Target, a flavodoxin-like domain-containing protein from a Bacillota bacterium: MRVLIMHSSEGKTTDLAQALQRSFEKEGSRTDLVSASASGSTPVSSAPYDLVCLVSSFSGLFKPKVPVEIDSILKRCTRLEGKKGAAFVPAKMGSTKALKVLMGLMEKQGVIVDYFSTLGSEADTQTAAKRLARSAR

Starting binder, a nanobody (VHH): DVQLVESGGGLVQPGGSLRLSCAASESNFSKYNMAWYRQGPGEQRELVAVIWANGETWYADSVKGRFTISRDNAKNMVYLLMSNLRPEDTAVYYCNRDKYEPWGQGTQVTVSS

In silico complex, binder last:
């Protein structure tokens, strides 16, 4: 399986995205990791990938917001209509509503969200990768 | 560990209604986010509806306004009430929780005249 992992630039979120990448590669997937800030001027295509993952930080508890760079990379990423996706945020207070915000942004681009979770540890990334990779066969 | 058992599927006519059930054998059920997925013939499995531990819900666009997810934490149950069913809703339906890798057997829903 080929997996595109797009992530916000916060350091902890970058670490979680890298752990998710390692977990997918341990399951036999090939992955590309793209920071939303580093690709701000570079086009991104989802066409080569079977799955797109978003790993996003957020701020706020009652009305959490994801970084503008996440909305921006989603709008610049091509061929997302009908693409299978997964949504992730760090495990902390407000994560339920932050996931809903992130999933909504992905749905606006036509992504079919297949998985969602908080990431508190590498073990959470391993569970996600196993479930998604085994579903793909 | 955890067992999730889907039931309530069957054959219904277009426009009909059906209620799916998911029984969980887990002591901390109320802490987990729960979801329904479906897999149509020759298709990939897709997320249909989510109910969060805090009671909030999310629905895929294809089912908004027709399906209602609910939970009963006292009985460790999740439900999917499906109304105004269409032939394209024909699928095996699965429940699952966050942070759980295995899939159950699912329950077949067939919408046919």
């Amino acid at each position: 399986m080929r997996v595109l992992i797009m992530h916000s630039s916060e350091g902890k979120t970058t670490d979680l995205a890298q752990a998710l990448q390692r977990s997918f590669e341990k399951e036999g997937s090939r992955t590309d990791l793209v920071s939303a800030s580093a690709s701000g001027s570079t086009p991104v295509s989802s066409a080569p990938y079977d799955l797109v993952c978003l790993v996003s930080s957020f701020s706020g508890l009652f009305k959490p917001k994801v970084p503008v760079e996440i909305d921006s990379i989603l709008k610049r990423c091509t061929r997302l209509e009908g693409k299978k996706g997964a949504a992730f945020v760090p495990a902390k207070m407000g994560s339920t509503k932050a996931l809903k915000v992130l999933m909504g942004l992905m749905e606006k681009q036509g992504v079919i969200v297949d998985y969602f979770s908080t990431l508190g540890s590498e073990a959470d990334t391993q569970t996600a990768a196993k479930r998604l990779a085994r579903s793909a066969r | 560990d955890v067992q999730l058992v889907e039931s309530g599927g069957g054959l219904v006519q277009p426009g009909g209604s059906l209620r799916l059930s998911c029984a969980a054998s887990e002591s901390n059920f109320s802490k987990y986010n729960m979801a329904w997925y479906r897999q149509g013939p020759g298709e990939q499995r897709e997320l249909v509806a989510v109910i969060w531990a805090n009671g909030e819900t999310w629905y895929a666009d294809s089912v908004k306004g027709r399906f209602t997810i609910s939970r009963d934490n006292a009985k460790n149950m999740v439900y999917l009430l499906m109304s105004n069913l269409r032939p394209e809703d024909t699928a095996v339906y699965y429940c699952n929780r966050d942070k759980y890798e295995p899939w159950g057997q699912g329950t077949q829903v067939t919408v046919s005249s």

Residues are numbered sequentially along each chain, not by an antibody scheme. The site spans a target helix bearing Thr96, Lys97, Lys100, Met103 and Glu107, a loop and strand bearing Asp114 to Phe116, and a helical stretch around Arg131. In the starting design, CDR2 covers the first helix, binder Leu47, Val50 and Trp52 gather around target Phe116, and CDR3 and framework residues meet target Arg131. All structures and binding effects described here are computed, and none is measured. Each variant is built on the best design so far, the incumbent.

The first variant swaps Thr57 to Ser in CDR2 and Lys99 to Arg in CDR3. Versus the incumbent, it is predicted to bind far worse. Thr57 makes a backbone hydrogen bond to target Lys100, while Lys99 hydrogen-bonds to target Thr118 and forms a salt bridge with target Asp124. Both swaps are conservative, yet the variant cannot be placed reliably on the target, and neither can be blamed alone.

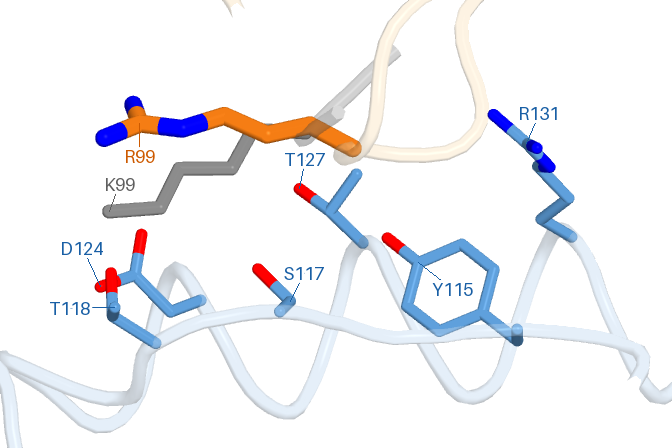
Lys99 to Arg is overlaid on the earlier pose, with the old side chain gray, the new one orange and target residues, including Thr118 and Asp124, blue. The close-ups each come from a single predicted structure, whose polar contacts are dashed; some don't hold up in repeat predictions, and the text doesn't count them.

With Thr57 to Leu and the CDR3 swap Asp98 to Tyr in place, the binder is expected to hold the target far more loosely. Asp98 only grazes target Phe116 and Ser117. A tyrosine ring might crowd that strand, but no dependable complex emerges to show this or to separate it from the effect of leucine.

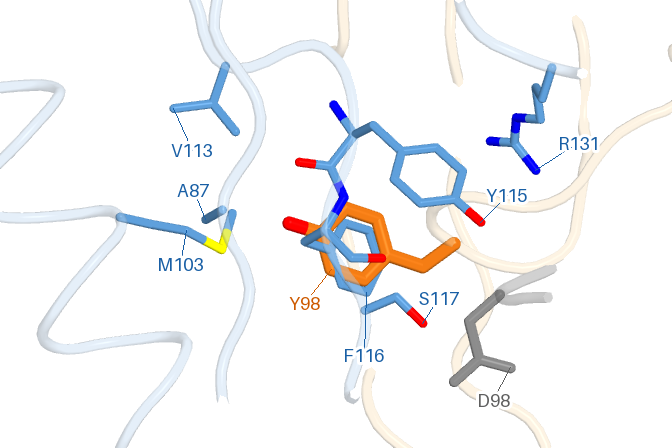
Asp98 to Tyr is overlaid on the earlier pose near target Tyr115, Phe116 and Ser117.

For Asn33 to Thr in CDR1 with Trp52 to Phe in CDR2, the computed outcome is strongly negative for binding. Asn33 lies at the fringe of target Phe116, whereas Trp52 spreads across target Thr96, Lys100, Met103 and Phe116. The variant's binding mode is uncertain, so the loss could stem from the branched threonine, the smaller ring or their combination.

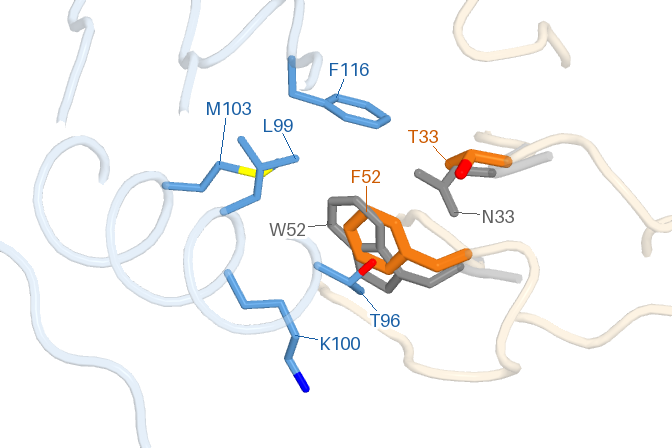
Trp52 to Phe and Asn33 to Thr appear with target Thr96, Lys100, Met103 and Phe116.

Relative to the incumbent, Lys99 to Ala alone makes the predicted interaction much weaker. A methyl group cannot reproduce lysine's salt bridge to target Asp124 or its hydrogen bond to target Thr118. No trustworthy pose results, but a reasonable inference is that CDR3 in the starting design depends on the charge or the reach of this side chain.

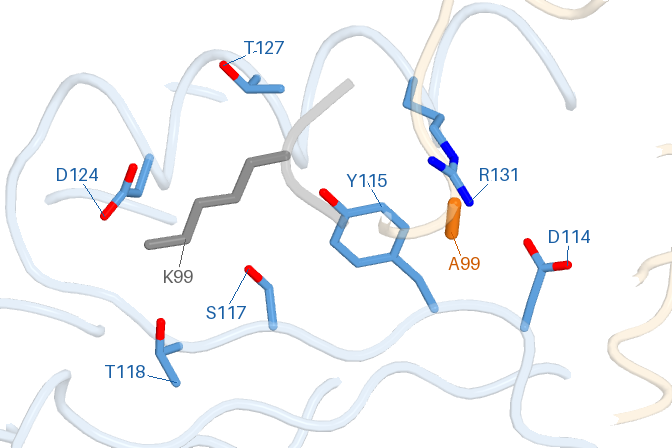
Lys99 to Ala is overlaid on the earlier pose beside target Thr118 and Asp124.

A variant combining Thr57 to Gln with Arg97 to Gln in CDR3 is predicted to bind far worse than the incumbent. The original residues make backbone hydrogen bonds to target Lys100 and Arg131, respectively, which glutamine could in principle preserve. These contacts do not explain the loss, and the new complex is too uncertain to interpret.

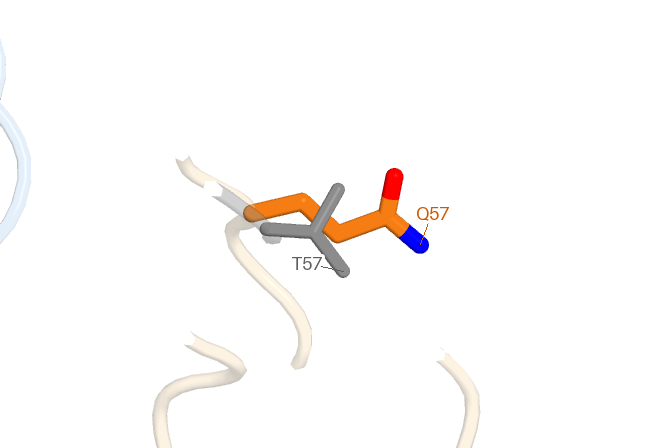
Thr57 to Gln is shown with no target residue close enough to draw.

Once Trp58 in CDR2 is swapped to Tyr, the modelled binder holds the target much more loosely. Trp58 rests against Met103 and Glu107 on the target helix, and the tyrosine variant finds no well-defined position. Because this swap stands alone, it suggests that aromatic character is not enough here and that the broader indole surface matters. The starting design remains the incumbent.

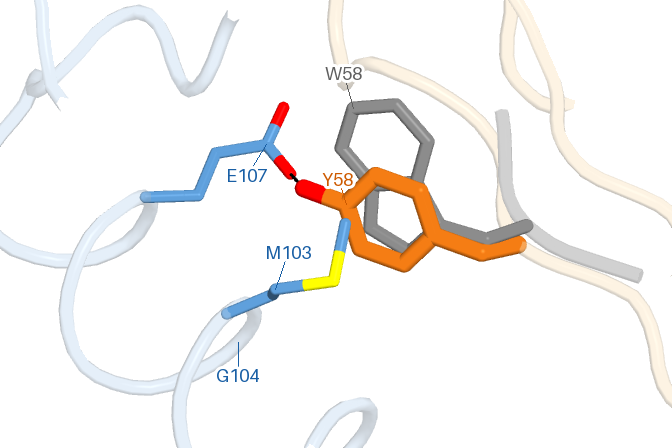
Trp58 to Tyr appears beside target Met103, Gly104 and Glu107.

For Tyr59 to Trp in CDR2 with Asp98 to Asn, the computed outcome is positive for binding, and both swaps are carried forward. Tyr59 only brushes target Glu107, and Trp59 makes no persistent contact. Asn98, unlike the marginal aspartate, lies against target Tyr115 and Phe116, hydrogen-bonds to the backbone of Phe116 and makes a backbone hydrogen bond to target Arg131. An amide can donate a hydrogen bond where a carboxylate cannot, which plausibly suits this strand, although the pairing prevents crediting Asn98 alone.

The wider interface also shifts. Binder Gln44 gains a hydrogen bond to target Lys84, binder Glu56 meets target Thr96, and binder Arg97 approaches the like charge of target Arg131. Hydrogen bonds from binder Tyr37 to target Arg131 and from binder Lys99 to target Thr118 disappear.

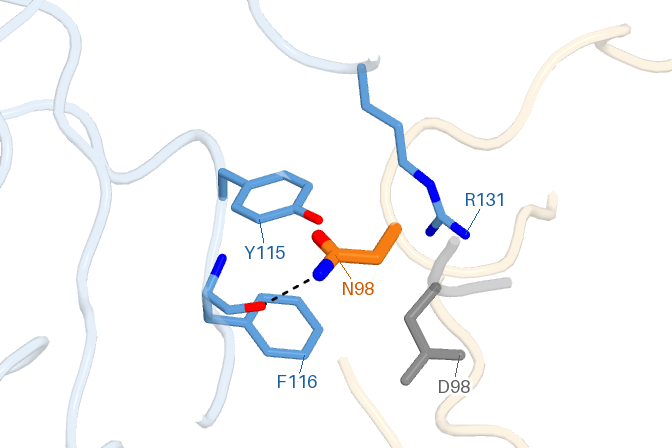
Asp98 to Asn is shown with target Tyr115, Phe116 and Arg131, with the old binder overlaid on the new pose.

Relative to this incumbent, Tyr100 to Asp in CDR3 makes the predicted interaction stronger. Tyrosine leans against target Arg131, and aspartate keeps that contact while adding a salt bridge, so charge pairing is the likely source of the gain. Binder Arg45 also acquires a backbone hydrogen bond to target Lys84. Asp100 joins the incumbent.

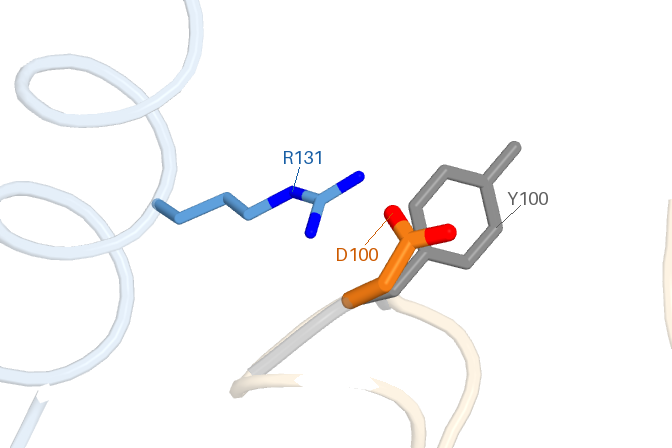
Tyr100 to Asp appears beside target Arg131.

The neighbouring swap, Glu101 to Gln, gives a variant predicted to bind far worse than the incumbent. Glu101 is only just in contact with target Arg134 and Arg137, and glutamine has no lasting partner. Binder Lys99 gains a backbone hydrogen bond to target Arg134, but those from binder Arg45 to target Lys84 and binder Arg97 to target Arg131 are lost, as is the contact of binder Trp52 with target Met103. The negative charge may help orient the binder against this arginine-rich region even without close packing.

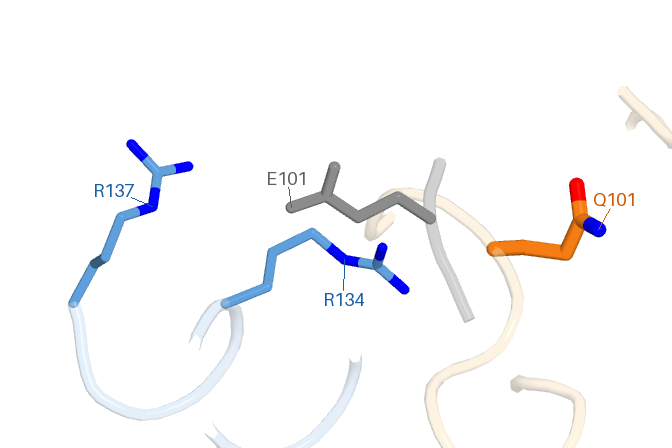
Glu101 to Gln is shown with target Arg134 and Arg137.

With Thr57 swapped to Tyr, the binder is expected to hold the target about as before. Both residues make the same backbone hydrogen bond to target Lys100, and the ring adds no contact. The position seems to contribute through its main chain, which would explain why a much larger side chain is tolerated. The swap is not kept.

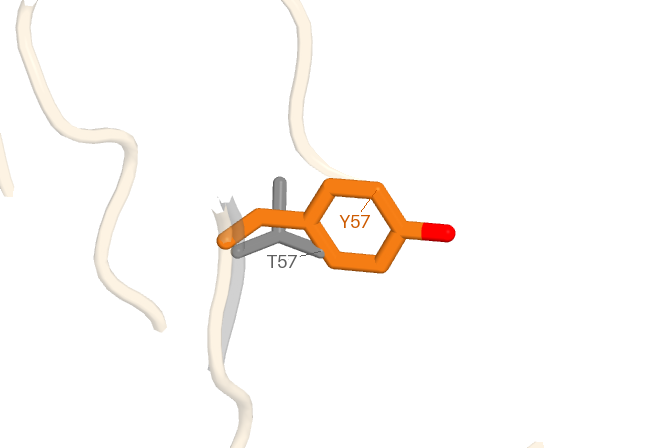
Thr57 to Tyr is shown without target residues, as none lies near enough to draw.

For Asn98 to Trp with Glu101 to Asp, the computed outcome is strongly negative for binding. Tryptophan puts a bulky ring where the amide bonds to the backbone of target Phe116, while aspartate keeps the negative charge near target Arg134 but shortens its reach. Either could disturb CDR3, and without a credible pose their effects remain unresolved.

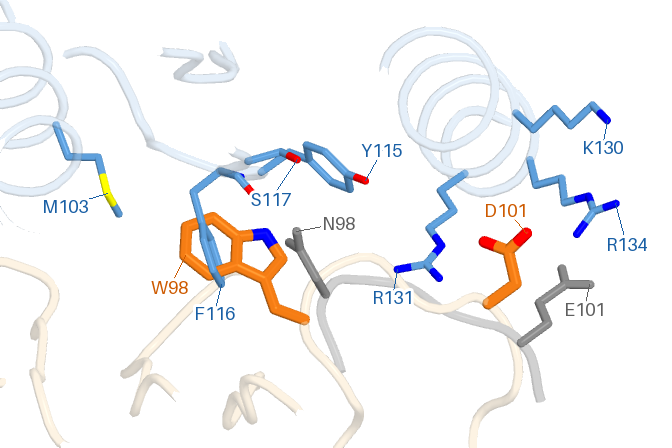
Asn98 to Trp and Glu101 to Asp are overlaid on the earlier pose near target Tyr115, Phe116, Arg131 and Arg134.

Relative to the incumbent, Lys99 to Phe makes the modelled interaction much weaker. By this stage, Lys99 has different partners from those at the start: it lies along target Asp114, Tyr115, Leu132 and Ser135 and forms a salt bridge with Asp114. The variant has no reliable placement, but a wide, rigid ring may fit poorly in a space occupied by a flexible chain.

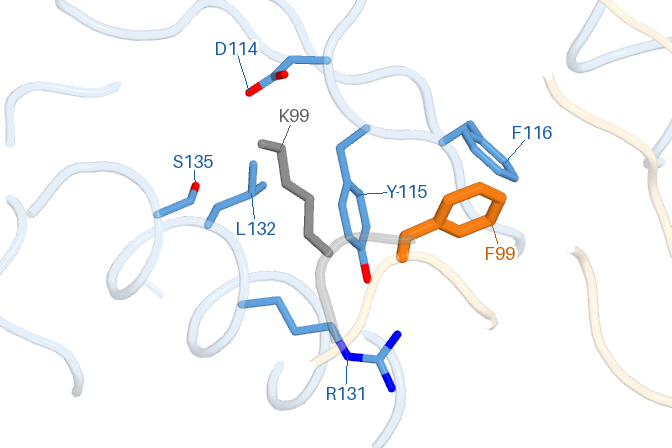
Lys99 to Phe is overlaid on the earlier pose among target Asp114, Tyr115, Leu132 and Ser135.

Versus the same incumbent, the Lys99 to Leu variant is predicted to bind better. Leucine gives up the salt bridge but stays against target Asp114, Tyr115 and Leu132. Binder Tyr37 gains a hydrogen bond to the backbone of target Asp114, and binder Trp58 trades contact with target Val113 for target Lys100. The positive charge is thus dispensable in this setting. Together with the losses for phenylalanine and, in the starting design, alanine, this suggests a preference for medium-sized aliphatic bulk. The swap is carried forward.

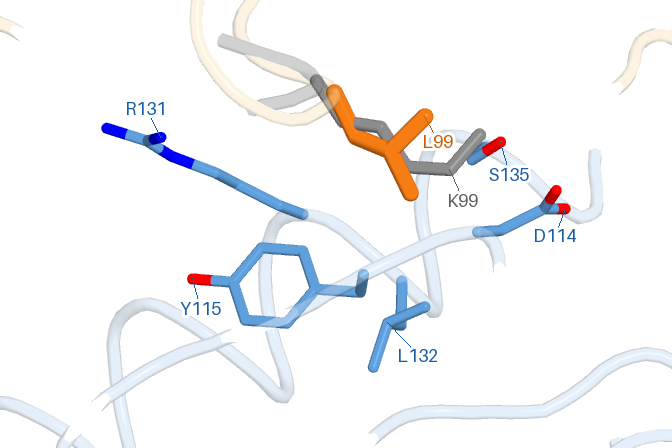
Lys99 to Leu appears among target Asp114, Tyr115 and Leu132.

Once Asn54 in CDR2 is swapped to Tyr, the binder is predicted to hold the target far more loosely. Both side chains merely skim target Thr96, so local contacts do not explain the result. Binder Trp58, however, loses its packing against target Lys100 and Glu107, which points to an indirect effect on how CDR2 sits on the helix.

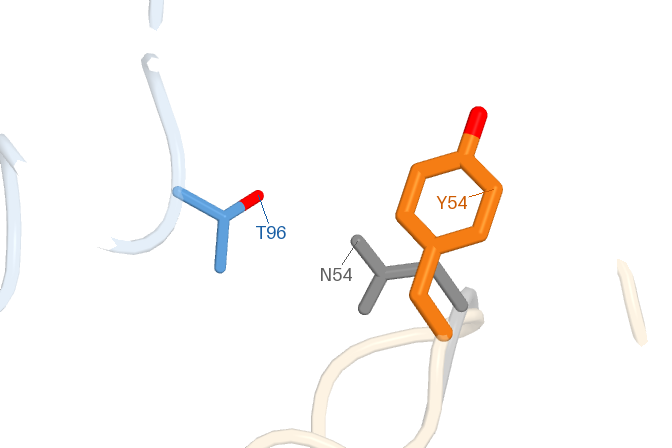
Asn54 to Tyr is shown beside target Thr96.

For Val50 to Ile in CDR2, the computed outcome is essentially flat for binding. Valine contacts target Phe116, and the slightly larger isoleucine also reaches target Met103. This hydrophobic patch apparently accommodates the extra carbon without rewarding it, and the incumbent keeps Val50.

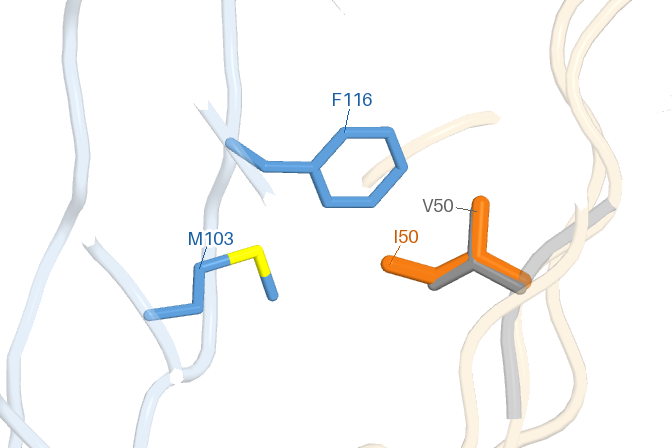
Val50 to Ile appears with target Met103 and Phe116.

Relative to the incumbent, Val50 to Ile combined with Trp52 to Phe makes the predicted interaction neither clearly stronger nor weaker. Ile50 again reaches target Met103 and Phe116. Phe52 retains target Thr96, Lys100 and Phe116 but loses tryptophan's contact with target Leu99. The smaller ring appears adequate here, in contrast to its earlier pairing with Asn33 to Thr, although both the partner swap and the background differ. Neither swap is kept.

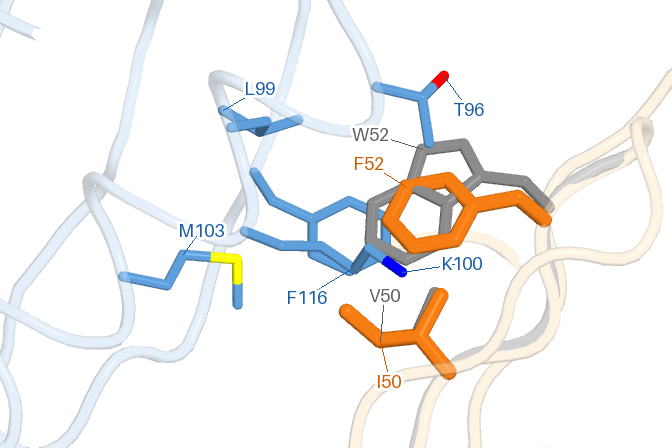
Trp52 to Phe and Val50 to Ile are shown with target Thr96, Leu99, Lys100, Met103 and Phe116.

The best design overall carries Tyr59 to Trp, Asp98 to Asn, Lys99 to Leu and Tyr100 to Asp. It is predicted to bind far better than the starting design, and its interface is modelled with confidence.

Final binder: DVQLVESGGGLVQPGGSLRLSCAASESNFSKYNMAWYRQGPGEQRELVAVIWANGETWWADSVKGRFTISRDNAKNMVYLLMSNLRPEDTAVYYCNRNLDEPWGQGTQVTVSS

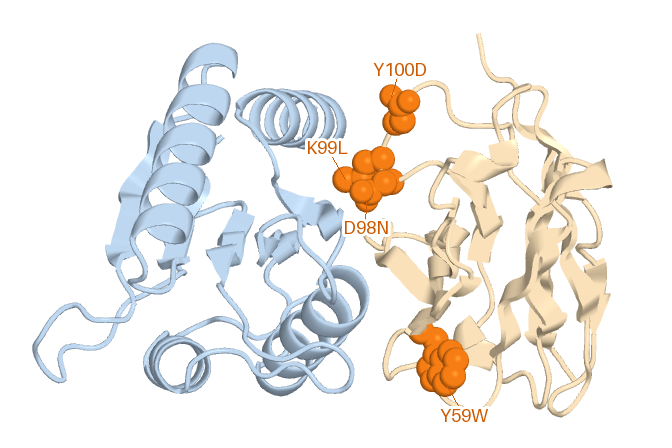
The whole final complex shows the target in pale blue and the binder in pale orange, with side chains that differ from the start as orange spheres.

Against this target, the predictions favor a CDR3 with a small amide at 98 to bond with the backbone of target Phe116, a medium aliphatic side chain at 99 against target Tyr115 and Leu132, and acidic residues at 100 and 101 to pair with target Arg131 and Arg134. Single swaps support the choices at 99, 100 and 101, whereas Asn98 is introduced only together with Trp59.

Elsewhere they favor hydrophobic residues at binder positions 47 and 50 and an aromatic ring at 52 around target Phe116, with tryptophan at 58 across target Lys100, Met103 and Glu107. Binder Glu56, never varied, pairs with target Lys97 and Lys100. Extra bulk at 50 or 57 brings no predicted benefit. The changes to avoid are neutralizing binder Glu101, shrinking Trp58, placing tyrosine at 54, and giving position 99 either a very small side chain or an aromatic ring. Large aromatics at 98 are also suspect, though they are tested only alongside other swaps.